The site on this target, a SiaC family regulatory phosphoprotein domain-containing protein from Cytophagales, posed a mixed chemical problem. A short strand offered backbone groups for hydrogen bonding and bulky side chains for packing, with a nonpolar helical surface and an acidic loop close by. An antibody Fv had to cover the greasy parts while giving partners to the polar ones. All structures and binding outcomes here were computed, and none was tested by experiment.

Target sequence: MNSLYIDKETYTPFIHFNTTNNHFQISGESSSEDSNNFYNPVLTWLDNYLANDRRSIKFDIYISYYNTHSSQVVFQILDKMNSHAMKQHVSVDVNWHVGILDVDMKEDGEDFKEDFTALKFNILETQEA

Starting Fv: VH: DVQLQESGPSLVKPSQTLSLTCSVTGDSVTSQYWSWIRKFPGNRLEYMGYVSNTGEAGYNPSLKSRISITRDTSKNQYYLDLNSVTTEDTATYYCANRSGNYWGQGTLVTVSA VL: DIVLTQSPATLSVTPGNSVSLSCRASQSVAKYLHWYQQKSHESPRLLIKYASKLMSGIPSRFSGSGSGTDFTLSINSVETEDFGMYFCQQSLYEILTFGGGTKLEIK

In silico complex, binder last:
Amino acid sequence: MNSLYIDKETYTPFIHFNTTNNHFQISGESSSEDSNNFYNPVLTWLDNYLANDRRSIKFDIYISYYNTHSSQVVFQILDKMNSHAMKQHVSVDVNWHVGILDVDMKEDGEDFKEDFTALKFNILETQEA
Amino acid sequence: DVQLQESGPSLVKPSQTLSLTCSVTGDSVTSQYWSWIRKFPGNRLEYMGYVSNTGEAGYNPSLKSRISITRDTSKNQYYLDLNSVTTEDTATYYCANRSGNYWGQGTLVTVSA
Amino acid sequence: DIVLTQSPATLSVTPGNSVSLSCRASQSVAKYLHWYQQKSHESPRLLIKYASKLMSGIPSRFSGSGSGTDFTLSINSVETEDFGMYFCQQSLYEILTFGGGTKLEIK
Repeated sequence: MNSLYIDKETYTPFIHFNTTNNHFQISGESSSEDSNNFYNPVLTWLDNYLANDRRSIKFDIYISYYNTHSSQVVFQILDKMNSHAMKQHVSVDVNWHVGILDVDMKEDGEDFKEDFTALKFNILETQEA
Repeated sequence: DVQLQESGPSLVKPSQTLSLTCSVTGDSVTSQYWSWIRKFPGNRLEYMGYVSNTGEAGYNPSLKSRISITRDTSKNQYYLDLNSVTTEDTATYYCANRSGNYWGQGTLVTVSA
Repeated sequence: DIVLTQSPATLSVTPGNSVSLSCRASQSVAKYLHWYQQKSHESPRLLIKYASKLMSGIPSRFSGSGSGTDFTLSINSVETEDFGMYFCQQSLYEILTFGGGTKLEIK
């Protein structure tokens, strides 16, 4: 199945779900008022891919800000990853990257970690450039 | 402004390796995904592959065993190596950012005995 | 593989008339379809991103429409500088693909 790739825009993040090595990443801001149209092909792609994939996944998330709908989509994505880990008995390593001063995103990461116990969920703090 | 410049041989013999360099100015080779694209006689465009902002590469499956795309961050350059070329690899080769905003001028490479 | 099929292969037009160029994808690419112009001895030039977003510096006589599998590039009142090749390209997937092109030529 072809790897998913979506360029970053002002209000939508970069997405690269690489099927060769099962390295998935989301990076940037997710604040579009049209987030349903942005994320629908992402969610569809994930459903199709995970129906047939049996391998471990590494998932790097670098979201600097998201609106309410985007946070709900992130929840759905992580739920699909959690289910994949359980059903296929594989490791899904989620790295939640936050800026060292971003208390709100760090708290959201801790909440997701508590919600999705089948994931190897790591909260990684980075210095801003 | 971002500028891209291809360099390398204009003539390569069959079975040899075609090696091209793209020099990037006005941006870092680590800032985005950078691509190689070629245009065959008859105006067909083919995406060959990319090197990512982290140095990972992805390749068109039609080329997968023959192609390598790499970068040198200290020179701010990225490279194309295409092994075992045939006359069917004769094309104009372009470097470009993956978003398609910036293109080199292109370099014609002829594969001929 | 995503195949993009452009039609017609060649389009002859008298300057001042309007034309439409078609691009069809073998499966949905959502809005991630882009249009390029390439004149002889030049590099491709991005005209339209995301099906309908006109790039800065591109004349307003160019417009794009469509989503999913069917896309159209329209040129209202073709000018002599518009003759050349036009390519569609998809970017929903890691490996980009281009259409076969439409040659726009003077009638």

Residues are numbered sequentially along each chain, not by an antibody scheme. At the start, light-chain CDR-L3 lay along target N2 to I6, light-chain K49 and Y50 met the acidic loop at target D7 and E9, and heavy-chain Y33 and R98 packed on target Y5.

The first variant carried light-chain S91A and Y93F, both in CDR-L3. S91 had grazed target Y5, and Y93 had packed on target N2. Predicted affinity was higher, and this became the running best. Both contacts persisted, and light-chain K49 gained a salt bridge to target E9. Each mutation removed a hydroxyl, perhaps lowering the cost of shedding water, though their contributions could not be separated.

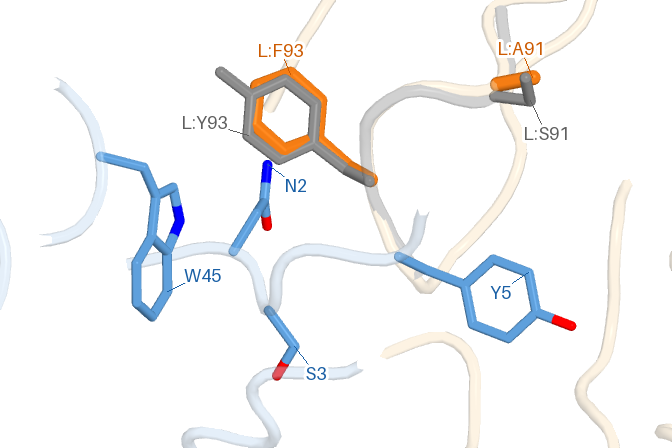
Light-chain Y93F and S91A near target N2, S3, Y5 and W45, with old side chains gray, new ones orange and target residues blue. Each close-up shows one of several predicted models, with close polar atoms joined by dashes; a bond that most other predictions lack is treated as absent in the text.

Heavy-chain R98I was paired with light-chain E94N. R98, in CDR-H3, had packed on target Y5, while E94 had packed on target S3 and hydrogen-bonded to it, including backbone to backbone. The result was a large predicted loss, with no reliable placement of the Fv. Shortening two long, charged side chains may have removed support from the target strand.

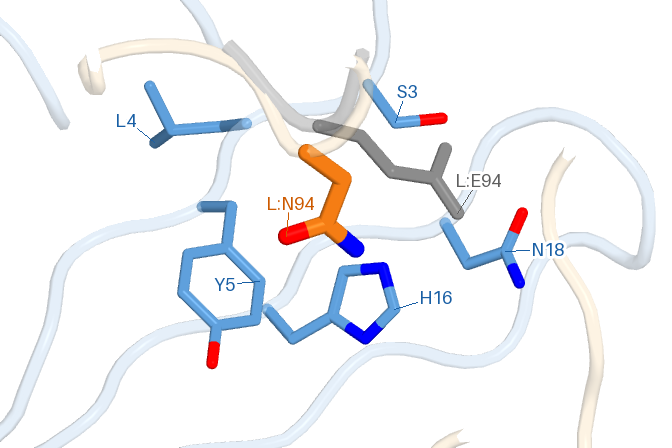
Light-chain E94N, laid onto the earlier design's pose, beside target S3, L4, Y5, H16 and N18.

Next came heavy-chain E56L and light-chain Y32M. E56, in CDR-H2, had brushed target N21 and H23, and Y32, in CDR-L1, had packed on target I6. The variant was predicted to bind much more weakly. L56 made no lasting contact, whereas M32 reached both target I6 and F38. These contacts did not explain the loss, although flexible methionine may have been a poor substitute for a rigid ring.

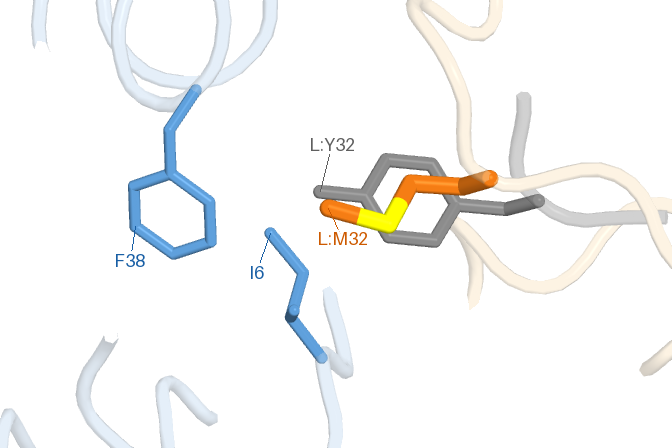
Light-chain Y32M with target I6 and F38.

Light-chain L92N and E94I changed two CDR-L3 residues. L92 had packed on target L4 and I6 and formed a backbone hydrogen bond with target Y5, while E94 had held target S3. This pair came out far behind in the prediction, and its binding geometry was uncertain. A polar amide probably suited the two aliphatic target residues poorly, and isoleucine had no side-chain group for hydrogen bonding.

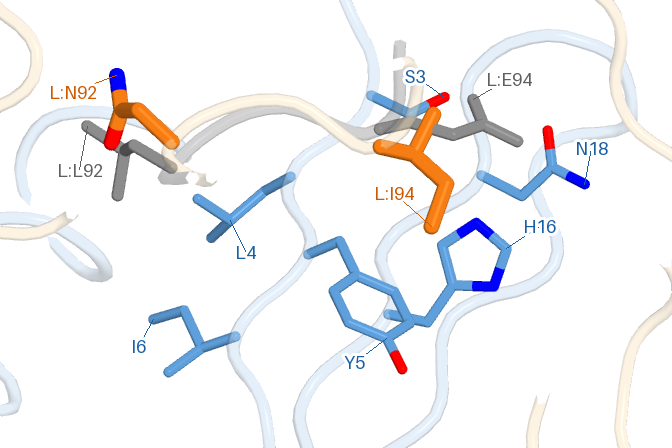
Light-chain E94I and L92N beside target S3 to I6, H16 and N18.

The same light-chain positions, with their contacts along target S3 to I6, were then changed by L92V and E94T. Predicted affinity was far lower, and no dependable pose emerged. Valine and threonine both favor extended backbones, but that did not suffice here, possibly because they lacked the reach of leucine and glutamate.

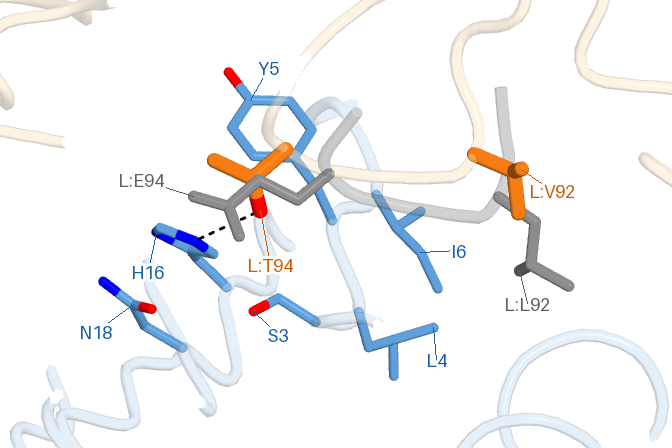
Light-chain E94T and L92V beside target S3 to I6, H16 and N18.

Heavy-chain S99A was combined with light-chain M55V. S99, in CDR-H3, had hydrogen-bonded to target D7, and M55, in CDR-L2, had no steady contact. The variant was predicted to bind worse. A99 only skimmed D7, V55 stayed clear of the target, and heavy-chain Y33 lost its packing on target F14. Light-chain L92 and F93 gained packing on target P41 and W45, respectively, which may not have made up for leaving the D7 carboxylate without its serine partner.

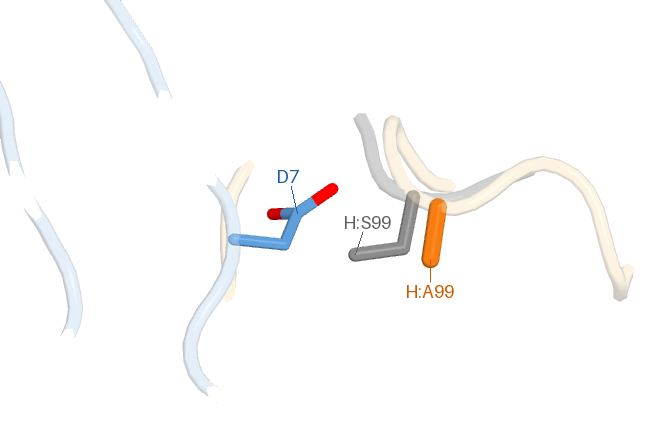
Heavy-chain S99A next to target D7.

Heavy-chain R98F and light-chain F93V replaced the residues packing on target Y5 and N2, respectively. A large predicted loss followed, and the complex could not be modelled with confidence. Phenylalanine removed a positive charge near the acidic loop, and valine removed a broad flat surface. Either could have been responsible.

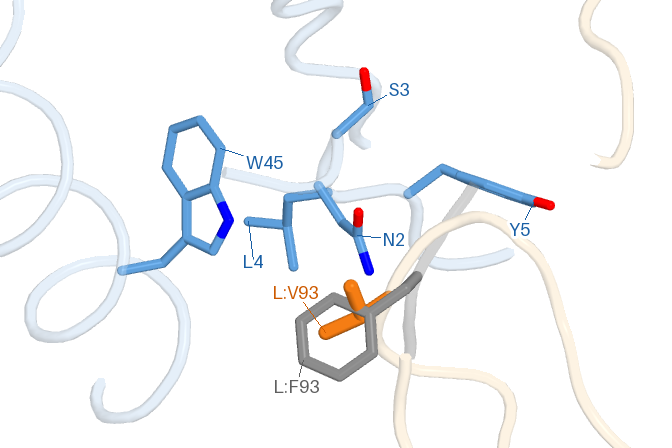
Light-chain F93V near target N2 to Y5 and W45.

Another variant made light-chain Y50F and F93A. Y50, in CDR-L2, had packed on target E9 and hydrogen-bonded to it, and F93 had rested against target N2. It was predicted to bind far worse, with no settled pose. Unlike the hydroxyl removed earlier at position 93, this one had a charged partner and may have been needed, though losing the F93 ring was also a plausible cause.

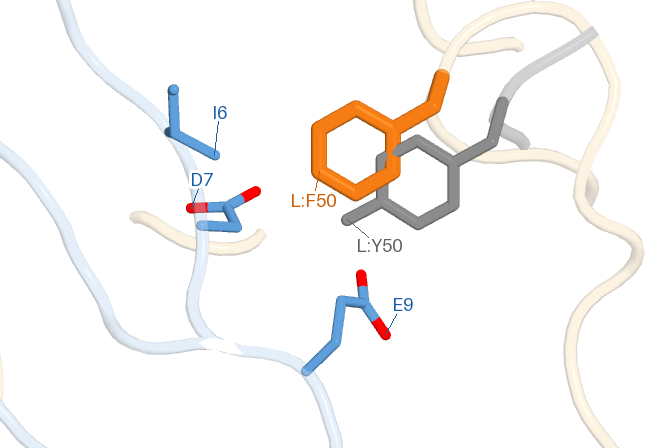
Light-chain Y50F with target I6, D7 and E9.

Heavy-chain Y50A was tried with light-chain L92P. This Y50, in CDR-H2, had lightly touched target H16 and N18, while L92 had packed on target L4 and I6 and paired with the backbone of target Y5. Predicted affinity fell steeply, and the Fv's position was unresolved. Proline has no backbone NH and restricts loop shape, so it may have disrupted the pairing, while alanine removed a ring from the heavy-chain face.

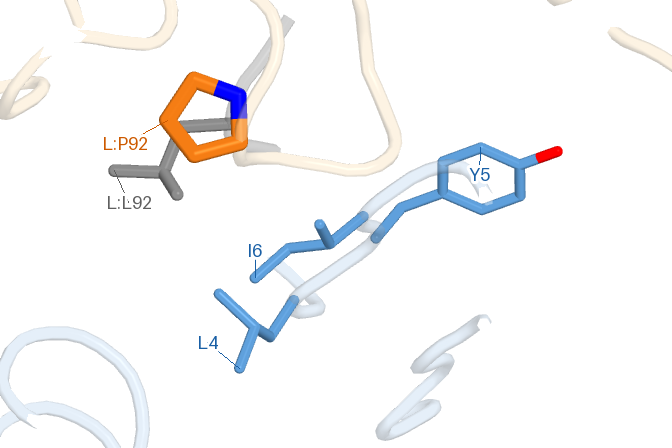
Light-chain L92P against target L4, Y5 and I6.

In CDR-L1, light-chain K31T and Y32F were made together. K31 had no consistent contact, and Y32 had packed on target I6. The variant came out ahead in the prediction and became the running best. T31 remained off the target, F32 packed on both target I6 and F38, and heavy-chain Y33 lost packing on target H16. Methionine had reached the same two residues in a variant that fell behind, so any benefit from F32 probably lay in its rigid, nonpolar ring. An indirect effect of T31 remained possible.

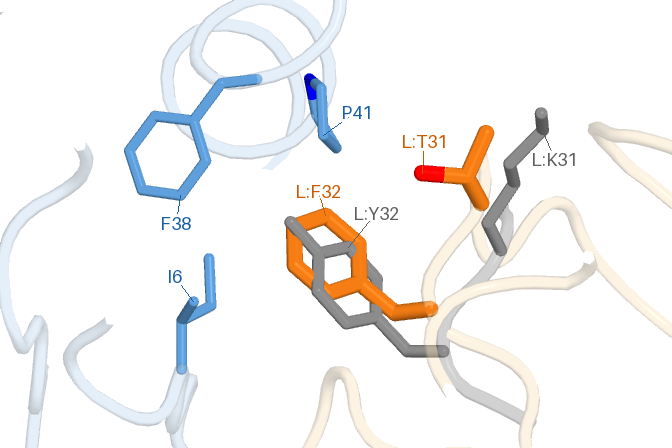
Light-chain Y32F and K31T near target I6, F38 and P41.

Heavy-chain Y33M and light-chain F32G followed. Y33, in CDR-H1, had packed on target Y5 and F14, and F32 on target I6 and F38. Binding was predicted to be much weaker, and no trustworthy pose was found. Glycine left nothing to cover the I6 and F38 patch and could have loosened CDR-L1. The effect of the methionine could not be judged separately.

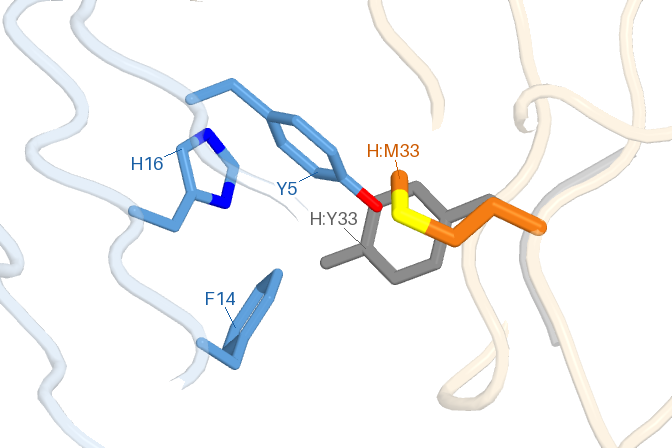
Heavy-chain Y33M, laid onto the earlier design's pose, with target Y5, F14 and H16.

Heavy-chain Y50W was paired with light-chain M55L. Y50 had only grazed target H16, and M55 had made no steady contact. This gave a predicted gain, and both mutations were carried forward. W50 packed on H16, which also gained packing from heavy-chain Y33 and a hydrogen bond from light-chain E94. The larger indole may have helped enclose the histidine, while L55, still away from the target, could only have acted indirectly.

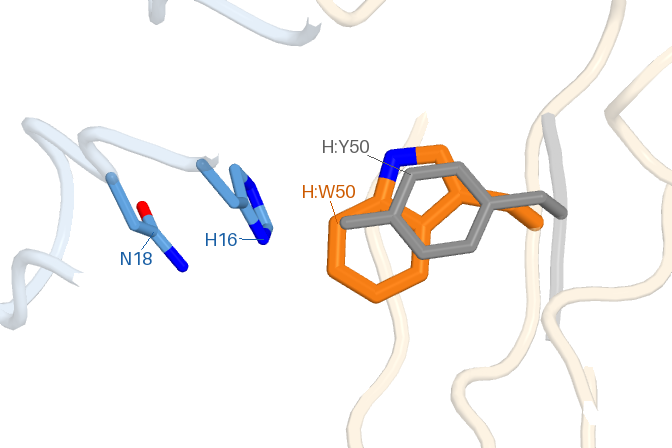
Heavy-chain Y50W beside target H16 and N18.

Heavy-chain Y33P and W50Y then altered that region. Y33 had packed on target Y5, F14 and H16 and hydrogen-bonded to H16, and W50 had also packed on H16. The variant was predicted to bind more tightly and became the running best. P33 made only marginal contact with Y5, but the restored Y50 and light-chain E94 now packed on it. Heavy-chain R98 gained a salt bridge to target D7 as heavy-chain S99 lost its hydrogen bond there, and light-chain F93 reached target L4. Removing bulk may have let the strand seat more closely, making the H16 contacts dispensable.

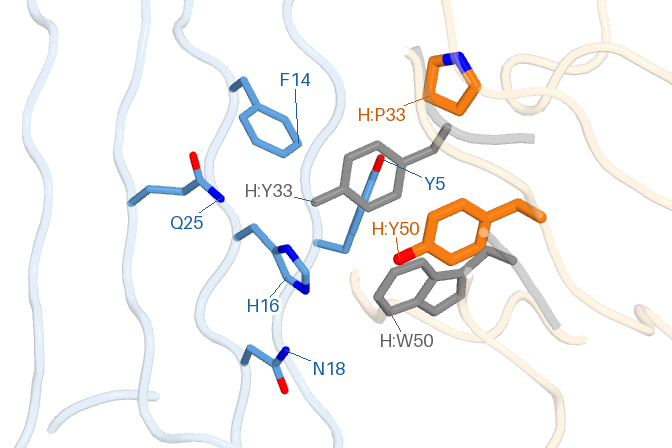
Heavy-chain Y33P and W50Y with target Y5, F14, H16, N18 and Q25.

Heavy-chain S99H was combined with light-chain E94L. S99 by then only brushed target D7, while E94 packed on target S3 and Y5 and kept its backbone bond to S3. The prediction put this variant far behind. H99 packed on and hydrogen-bonded to D7, and L94 preserved the glutamate's contacts, but heavy-chain Y50 came off target Y5 and light-chain F93 off target L4. The bulkier histidine or the loss of the glutamate may have shifted the fit along the strand.

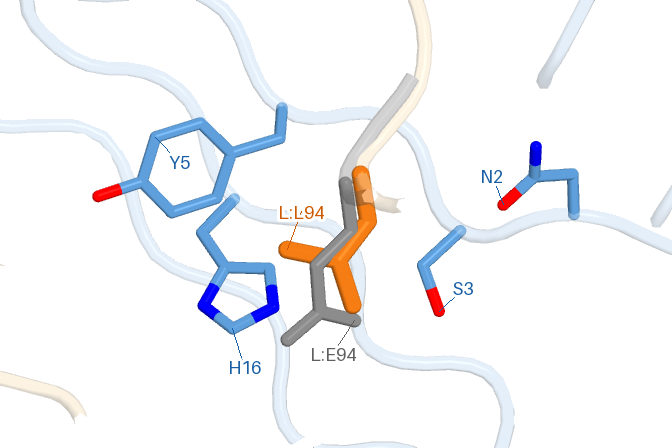
Light-chain E94L near target N2, S3, Y5 and H16.

Histidines were introduced by heavy-chain Y50H and light-chain L92H. Y50 had packed on target Y5, and L92 had packed on target L4, I6 and P41 and bonded to the Y5 backbone. The predicted loss was large. H50 scarcely reached Y5, and H92 retained only its L4 packing, without the backbone bond. Light-chain F32 also lost target F38, and light-chain F93 lost L4. A polar imidazole probably fitted badly into the nonpolar surface that leucine had covered.

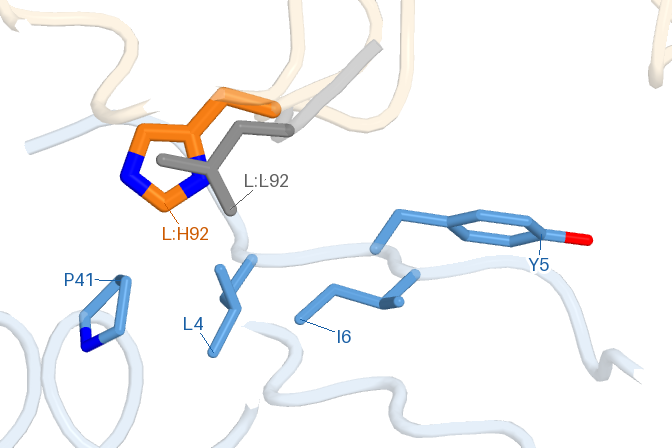
Light-chain L92H with target L4, Y5, I6 and P41.

The best design overall carried heavy-chain Y33P and light-chain K31T, Y32F, M55L, S91A and Y93F. It was predicted to bind far better than the start, with a confidently modelled interface.

Final Fv: VH: DVQLQESGPSLVKPSQTLSLTCSVTGDSVTSQPWSWIRKFPGNRLEYMGYVSNTGEAGYNPSLKSRISITRDTSKNQYYLDLNSVTTEDTATYYCANRSGNYWGQGTLVTVSA VL: DIVLTQSPATLSVTPGNSVSLSCRASQSVATFLHWYQQKSHESPRLLIKYASKLLSGIPSRFSGSGSGTDFTLSINSVETEDFGMYFCQQALFEILTFGGGTKLEIK

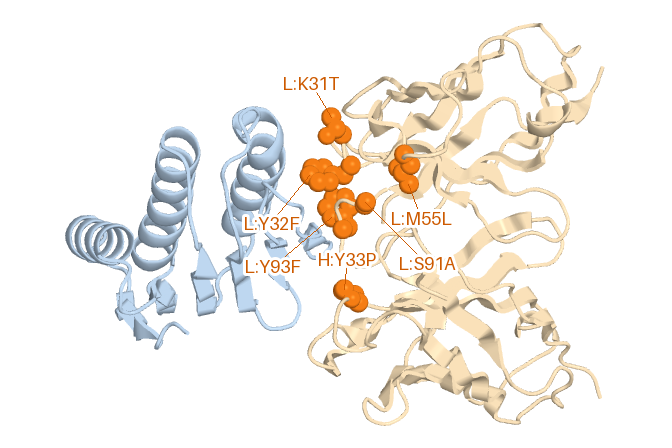
The whole final complex, with the target pale blue, the binder pale orange and side chains that differ from the start shown as orange spheres.

The predictions favored a binder that paired with the backbone of target S3 and Y5 through light-chain E94 and L92, with the leucine covering target L4, I6 and P41. They favored phenylalanine at light-chain 32 against target I6 and F38, and at light-chain 93 against target N2 and L4. Target Y5 was best served by heavy-chain Y50 and R98, with a compact proline nearby at heavy-chain 33. The acidic loop suited cations and hydrogen-bond donors: heavy-chain R98 for target D7, and light-chain K49 and Y50 for target E9.

The changes to avoid were replacing light-chain L92, light-chain E94 or heavy-chain R98, removing the rings at light-chain 32 or 93, and taking the hydroxyl from light-chain Y50. Each accompanied large predicted losses, though always alongside a second mutation, so the evidence was strongest where several different substitutions agreed, as at light-chain 92 and 94.